User: The target is a type II toxin-antitoxin system mRNA interferase toxin of the RelE/StbE family, from the Patescibacteria group.

Target sequence: MIVTTTRKFDKKFRKQSIQIKTAFKNRVEIFLKNSDDPILKIHRLSGKLRDLWSFNVTGDVRVVFDRSRREIAIFVDIGTHSELYS

Starting minibinder sequence: MEETEFKKAQYELLIKVYLGILTEPGHGKTARKFLRIARSGAATVAELKGHFETLDAFLQADLKAAQ

Predicted complex (target, then binder):
């Protein structure tokens, strides 16, 4: 699995707390080993974000990613449920 | 995609993540240097692994200092 990030993701990631950034590091390591690991709670999104996917970081914080290409994931957003759907 | 290229891409991502986490100015400067090296394509997997391990040690030090 190759992972890239967008400018939007990078900007929002930089603003996260140290705890969230550290949790993300641990979850992305799991994602790189097995993107289907059930601890990630990967699921397809609906509504405005349909065709995108999410995985859990910690608490209600999620990463939104595009997976339309095989073996490539593009991280497009990170935040709480309310931040992602506002 | 060759397995070597795949591993290099993974280390590049992890180095980029550490750049976003590290708080000490010297640690951030080193992380930016390592990211430039990873993006250049010039480093071997072993060298990138060493860069990742250096940044991980920096993170442990930063977390300890924040207590």
């Amino acid at each position: 699995m190759i992972v890239t990030t967008t400018r939007k993701f990078d900007k929002k990631f930089r603003k996260q707390s140290i705890q969230i950034k550290t949790a993300f590091k641990n979850r992305v390591e799991i994602f790189l080993k097995n993107s289907d690991d059930p601890i990630l709670k990967i699921h397809r999104l609906s509504g405005k974000l349909r065709d995108l996917w999410s995985f859990n970081v910690t608490g209600d914080v999620r990463v939104v990613f595009d997976r339309s290409r095989r073996e490539i994931a593009i991280f497009v957003d990170i935040g709480t449920h309310s931040e992602l759907y506002s | 995609m060759e397995e070597t290229e795949f591993k290099k891409a993974q280390y590049e991502l992890l180095i980029k993540v550490y750049l976003g986490i590290l708080t000490e100015p010297g640690h951030g400067k080193t992380a930016r240097k390592f990211l430039r090296i990873a993006r250049s394509g010039a480093a071997t997997v072993a060298e990138l692994k060493g860069h990742f391990e250096t940044l991980d040690a920096f993170l442990q030090a930063d977390l300890k200092a924040a207590q």

Model: All structures and effects described here come from computation, not from laboratory measurement.

User: What does V17A do, in the binder's first helix?

Model: It is predicted to impair binding severely. In the starting design, binder V17 rests against target F24 and K25. With alanine there, the binder cannot be placed reliably on the target, so there are no new contacts to compare. Alanine lacks valine's branches, and the likely cost is a gap against this target helix. The starting design remains the current lead.

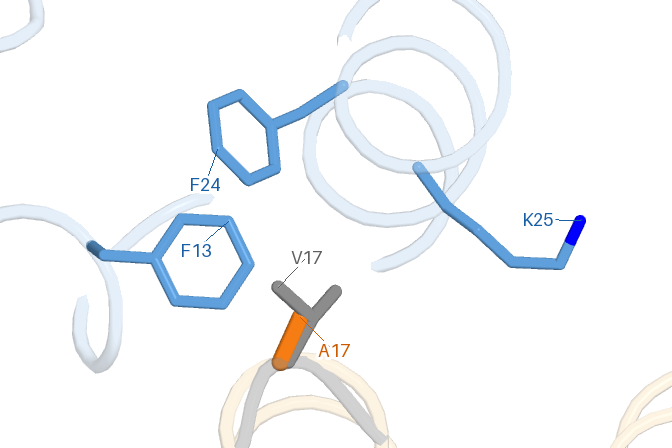
V17A laid onto the starting pose, with the old side chain in gray, the new one in orange and target F13, F24 and K25 in blue. These views use one predicted model apiece and draw its polar contacts as dashes; some don't hold up in repeat predictions, and the text doesn't count them.

User: How about I21W, one turn further along?

Model: This replacement is predicted to impair binding. Binder I21 lies against target F13 and K21, where an aromatic ring and the hydrocarbon part of a lysine offer suitable nonpolar surface. The tryptophan candidate has no dependable bound arrangement. Its broad, rigid rings may fit poorly where isoleucine sits.

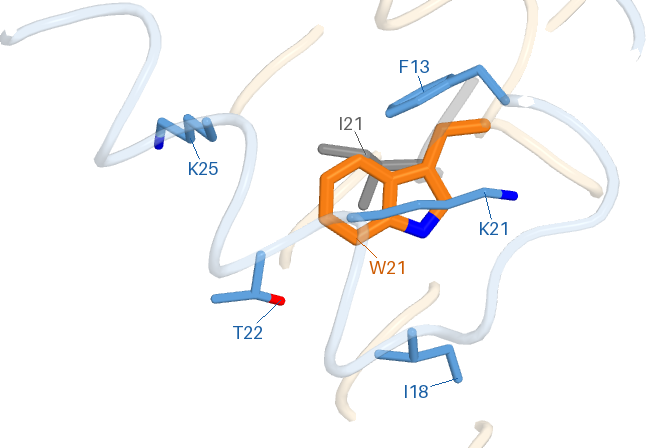
I21W with target F13, I18, K21, T22 and K25.

User: And K16A, on the same helix?

Model: The prediction is impaired binding. Binder K16 donates a hydrogen bond to target T5 and forms a salt bridge with target D10. Alanine can do neither, which plausibly explains the result, although this candidate's position on the target is uncertain.

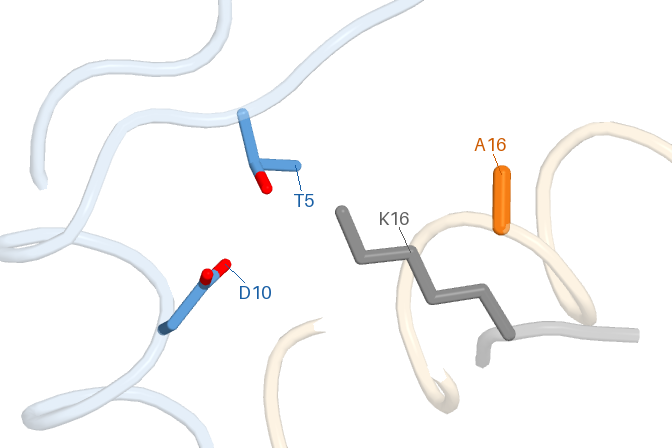
K16A beside target T5 and D10.

User: What happens with F6W, near the start of that helix?

Model: Predicted binding is essentially unchanged. Binder F6 touches target M1 and I2, whereas tryptophan keeps only I2. Elsewhere, binder I21 picks up a contact with target K25. The larger ring system brings no evident advantage at the target's N-terminus, and it is not carried forward.

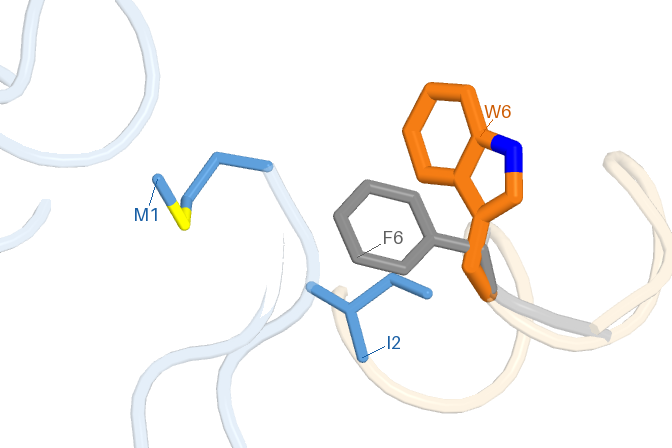
F6W near target M1 and I2, with the old binder laid onto the new pose.

User: What about I21T?

Model: Threonine here is predicted to impair binding, and no reliable complex emerges. It branches close to the backbone as isoleucine does, but it is shorter and carries a hydroxyl. It probably offers too little nonpolar surface to replace isoleucine against target F13 and K21.

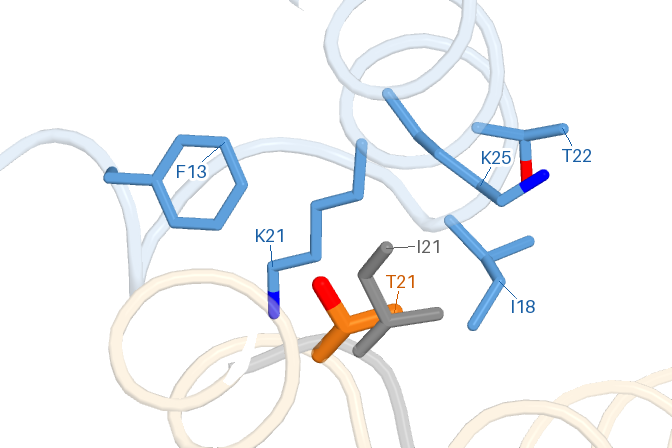
I21T among target F13, I18, K21, T22 and K25.

User: How does K16D fare?

Model: It is expected to impair binding, and the placement of the binder becomes doubtful. Aspartate removes the long, positive side chain that reaches target T5 and D10, and its negative charge could repel D10. Since alanine also does worse, losing lysine's interactions may be explanation enough.

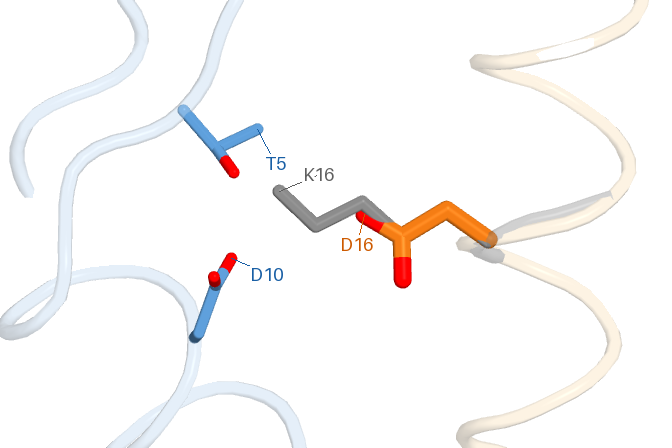
K16D laid onto the starting pose, with target T5 and D10.

User: What does Q10R do, also in the first helix?

Model: It leaves predicted binding about where it is. Binder Q10 leans on target L32, and arginine does the same, presumably through the methylene chain that both residues have. Binder I21 also gains contact with target K25, but with no overall benefit, the current lead keeps glutamine.

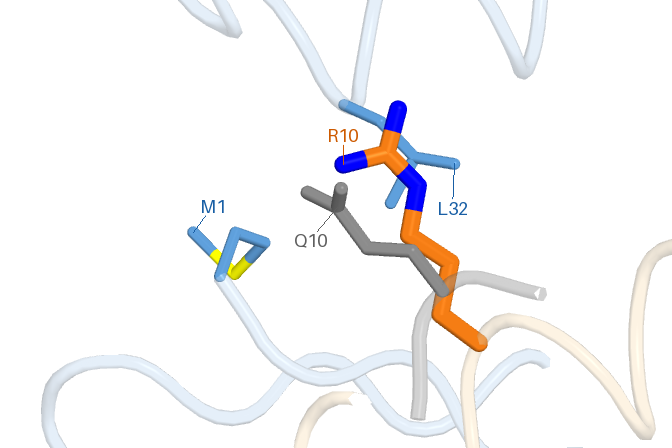
Q10R next to target M1 and L32.

User: And L13R, a turn along from there?

Model: This candidate is predicted to have impaired binding. Binder L13 nestles against target V3 and L32, both hydrophobic. The arginine version yields no trustworthy pose. A reasonable inference is that this patch cannot compensate a charged group for being drawn out of water.

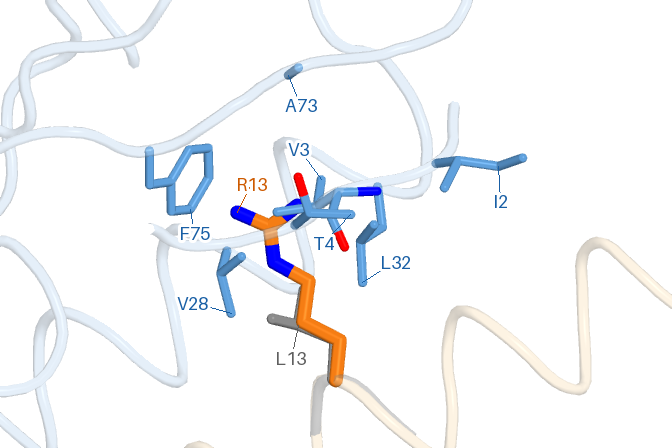
L13R laid onto the starting pose, with target residues including V3, V28, L32 and F75.

User: What is the effect of I21Y?

Model: Tyrosine is predicted to impair binding greatly. Where it would sit is unresolved, so nothing can be said to replace isoleucine's contacts with target F13 and K21. Taken with tryptophan and threonine, it suggests that this position suits a medium-sized aliphatic side chain better than a bulky ring or a small polar group.

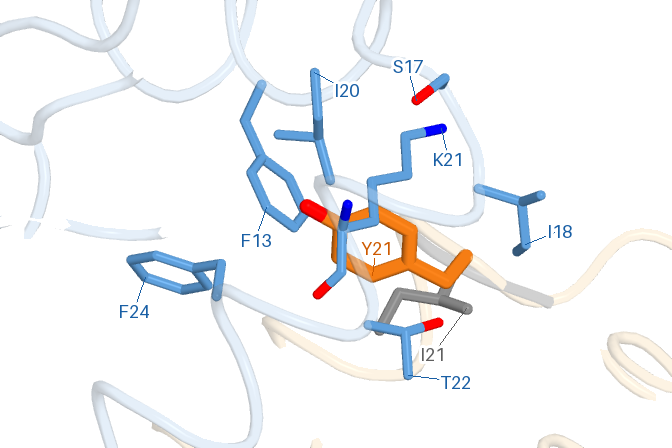
I21Y laid onto the starting pose, with target residues including F13, I18, K21 and F24.

User: How about Q10I?

Model: Impaired binding is predicted, with no settled position for the binder. Glutamine's partner, target L32, is hydrophobic, but that alone does not make isoleucine a match. Because arginine is tolerated, the position may prefer a flexible, unbranched stem with a polar tip.

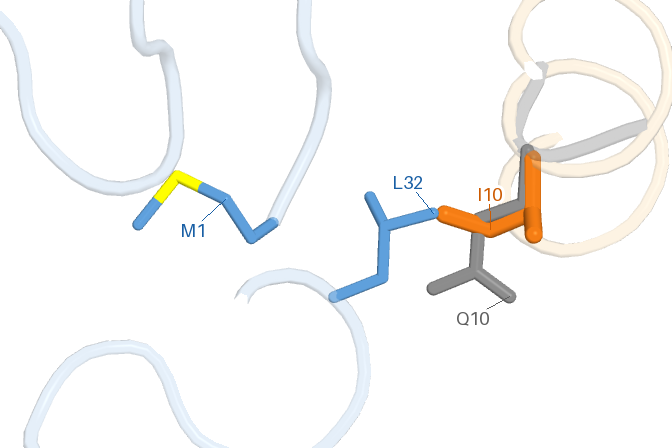
Q10I laid onto the starting pose, beside target M1 and L32.

User: What happens with L13F?

Model: It is predicted to improve binding, and this candidate becomes the current lead. Where leucine touches target V3 and L32, the binder's new F13 keeps V3, gives up L32 and reaches target F24, V28 and F75. The ring appears to fill the hydrophobic space between the target's helix and strands more fully.

Polar contacts appear elsewhere and may contribute. Binder Q10 hydrogen-bonds to the backbone of target M1, and binder D56, in the third helix, forms a salt bridge with target K25.

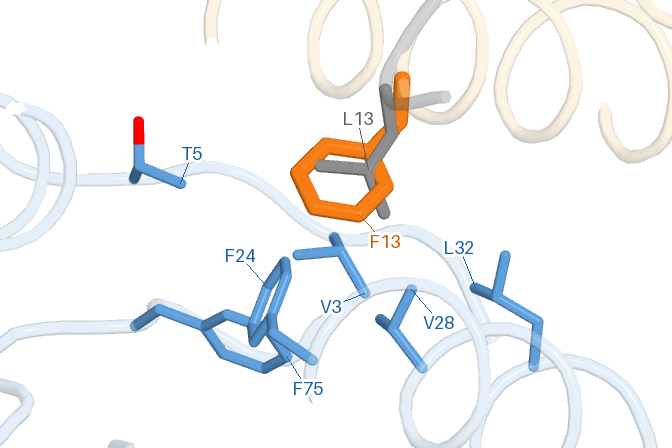
L13F with target V3, T5, F24, V28, L32 and F75.

User: On that background, what does G28R do in the second helix?

Model: This replacement is predicted to improve binding, so it joins L13F in the current lead. The contacts do not explain why: neither glycine nor arginine touches the target consistently, and binder F13 loses its contact with target F24. Arginine generally favors a helix more than glycine does, so an effect on the binder's own fold is possible.

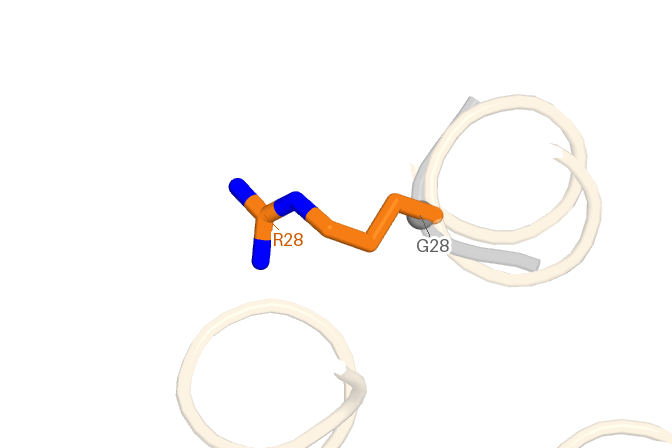
G28R on the binder, with no target residue near enough to be drawn.

User: And G20S, back in the first helix?

Model: Serine is predicted to impair binding, so glycine stays. The backbone of binder G20 hydrogen-bonds to target K21, whereas serine only grazes target F13 and K21. Binder K16 also loses its hydrogen bond to target T5 and its salt bridge with D10. Binder F6, F13 and L14 gain contacts with target E71, F24 and E29 respectively, evidently without making up the difference. Even a small side chain may keep the helix from approaching as closely as glycine allows.

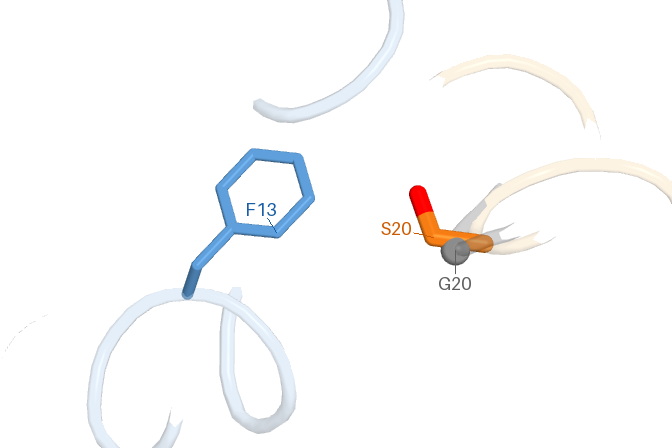
G20S beside target F13.

User: How does F13Y in the binder compare?

Model: It is predicted to impair binding relative to the current lead. Phenylalanine contacts target V3, V28 and F75. Tyrosine keeps V3 and V28 and adds target T5 and F24, but loses F75, while binder L14 gains target E29. The added hydroxyl finds no evident hydrogen-bond partner on the target and may be costly in such nonpolar surroundings.

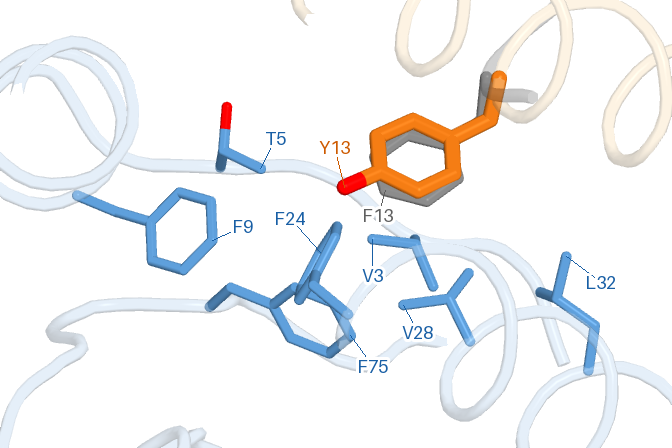
Binder F13Y with target residues including V3, T5, F24, V28 and F75.

User: What about F13M at the same position?

Model: Methionine is predicted to impair binding sharply. It touches target V3 and T5, losing V28 and F75. Although hydrophobic, it is slender and flexible, and probably cannot fill the space as a flat ring does. The current lead keeps phenylalanine.

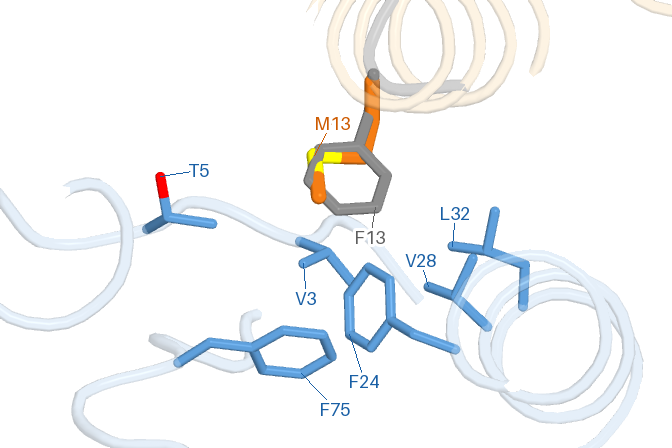
Binder F13M with target V3, T5, F24, V28, L32 and F75.

User: What does F6I do?

Model: Improved binding is predicted, and F6I is carried forward with L13F and G28R. Phenylalanine lies against target M1 and I2, while isoleucine only brushes target M1 and E71, so added contact is not the explanation. With tryptophan making no difference, aromatic bulk seems unnecessary here, and a smaller residue may let the helix settle more comfortably.

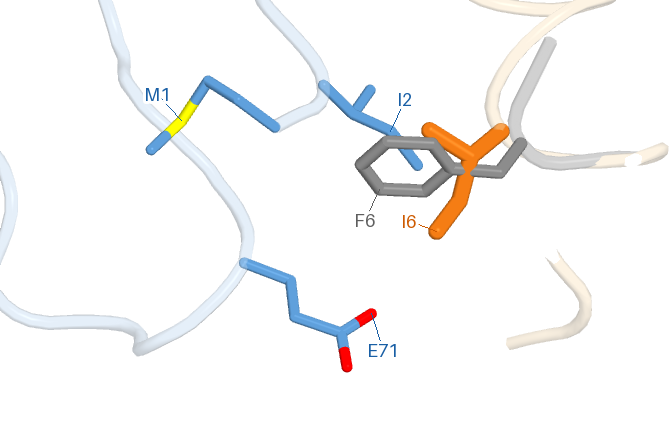
F6I near target M1, I2 and E71.

User: How does I21W behave in this current lead?

Model: Here it is predicted to impair binding heavily. Binder I21 now sits against target I18 and K21. Tryptophan keeps K21 but trades I18 for target T22 and K25. Target K25 loses both its contact with binder V17 and its salt bridge with binder D56, and binder F52 parts from target E29.

Binder F13 gains target L32 and binder V17 gains target F13, but binder R28 comes close to target R14, another positive charge. The large rings seem to disturb the wider interface, and isoleucine stays.

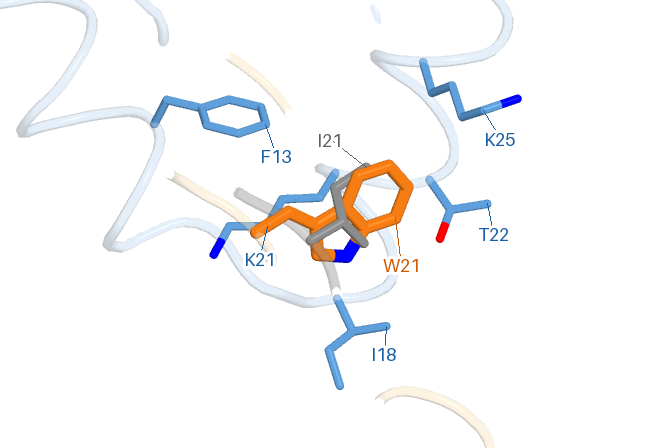
I21W with target F13, I18, K21, T22 and K25 around it.

User: And F52A, in the third helix?

Model: It is predicted to improve binding substantially, making this candidate the current lead. Binder F52 presses against target E29, while alanine has no lasting contact with the target. Target K25 also exchanges its contact with binder L59 for one with binder I21. A bulky hydrophobic ring is a poor partner for a carboxylate, so removing it may leave E29 better hydrated or let the first helix seat more favorably.

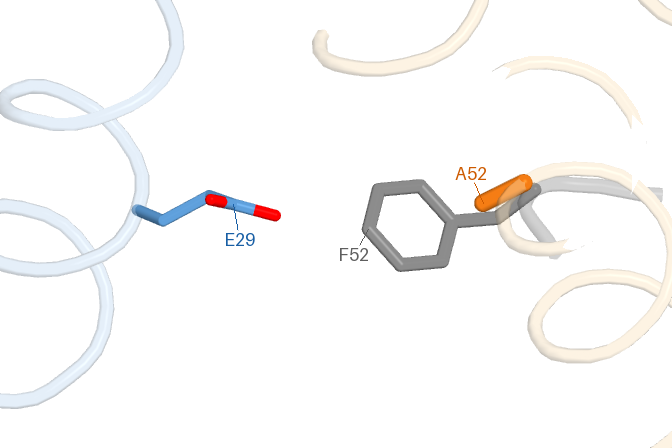
F52A beside target E29.

User: What is the effect of V17T?

Model: Predicted binding is about the same, and the current lead keeps valine. Threonine preserves the contacts with target F24 and K25, and binder F13 regains target F24. Threonine has nearly the shape of valine, so the contrast with alanine suggests that size and branching matter more here than being strictly nonpolar, though the two replacements are made on different backgrounds.

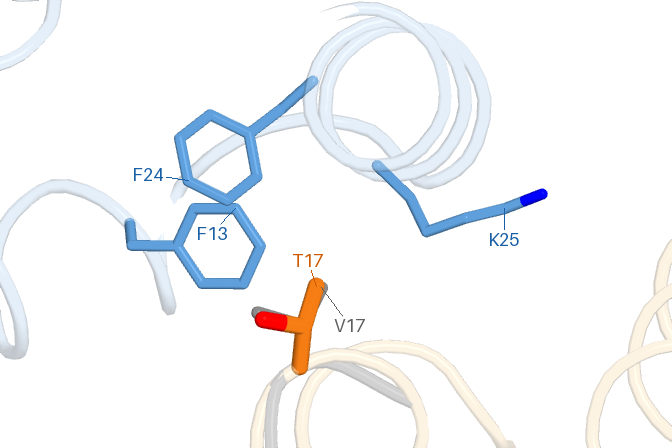
V17T with target F13, F24 and K25.

User: Which design ranks highest overall?

Model: It is F6I+L13F+G28R+F52A, which is predicted to bind far better than the starting design and has a confidently modelled interface.

Its sequence is: MEETEIKKAQYEFLIKVYLGILTEPGHRKTARKFLRIARSGAATVAELKGHAETLDAFLQADLKAAQ

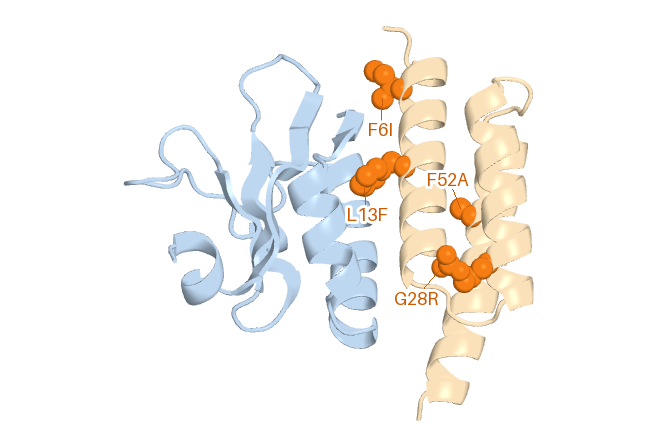
The whole final complex, with the target in pale blue, the binder in pale orange and the side chains that differ from the start as orange spheres.

User: What does this target want from a binder?

Model: The predictions favor a binder helix with closely fitting side chains along one face. At binder position 13 they favor phenylalanine, which in the final design meets target V3, T5, V28 and F75, over leucine, tyrosine, methionine or arginine. Position 17 suits a small branched residue, valine or threonine, against target F24 and K25, and alanine appears too small. Glycine is preferred to serine at position 20, where the backbone hydrogen-bonds to target K21. Position 21 favors isoleucine against target I18, K21 and K25, with large aromatics and threonine to be avoided. Binder L14, Y18 and L63 add contacts around these, though no alternatives are compared.

Among polar residues, the predictions favor a flexible side chain over isoleucine at binder position 10, where glutamine ends up hydrogen-bonding to the backbones of target M1 and L32. Binder D56 pairs with target K25. Lysine at binder position 16 is preferred to alanine or aspartate in the starting design, although its contacts are not a steady feature of the final interface.

At the margins, the predictions favor less bulk: isoleucine at binder position 6 beside target I2, and alanine at position 52 in place of a ring against target E29. They also favor arginine over glycine at binder position 28, possibly for the sake of the binder's own helix.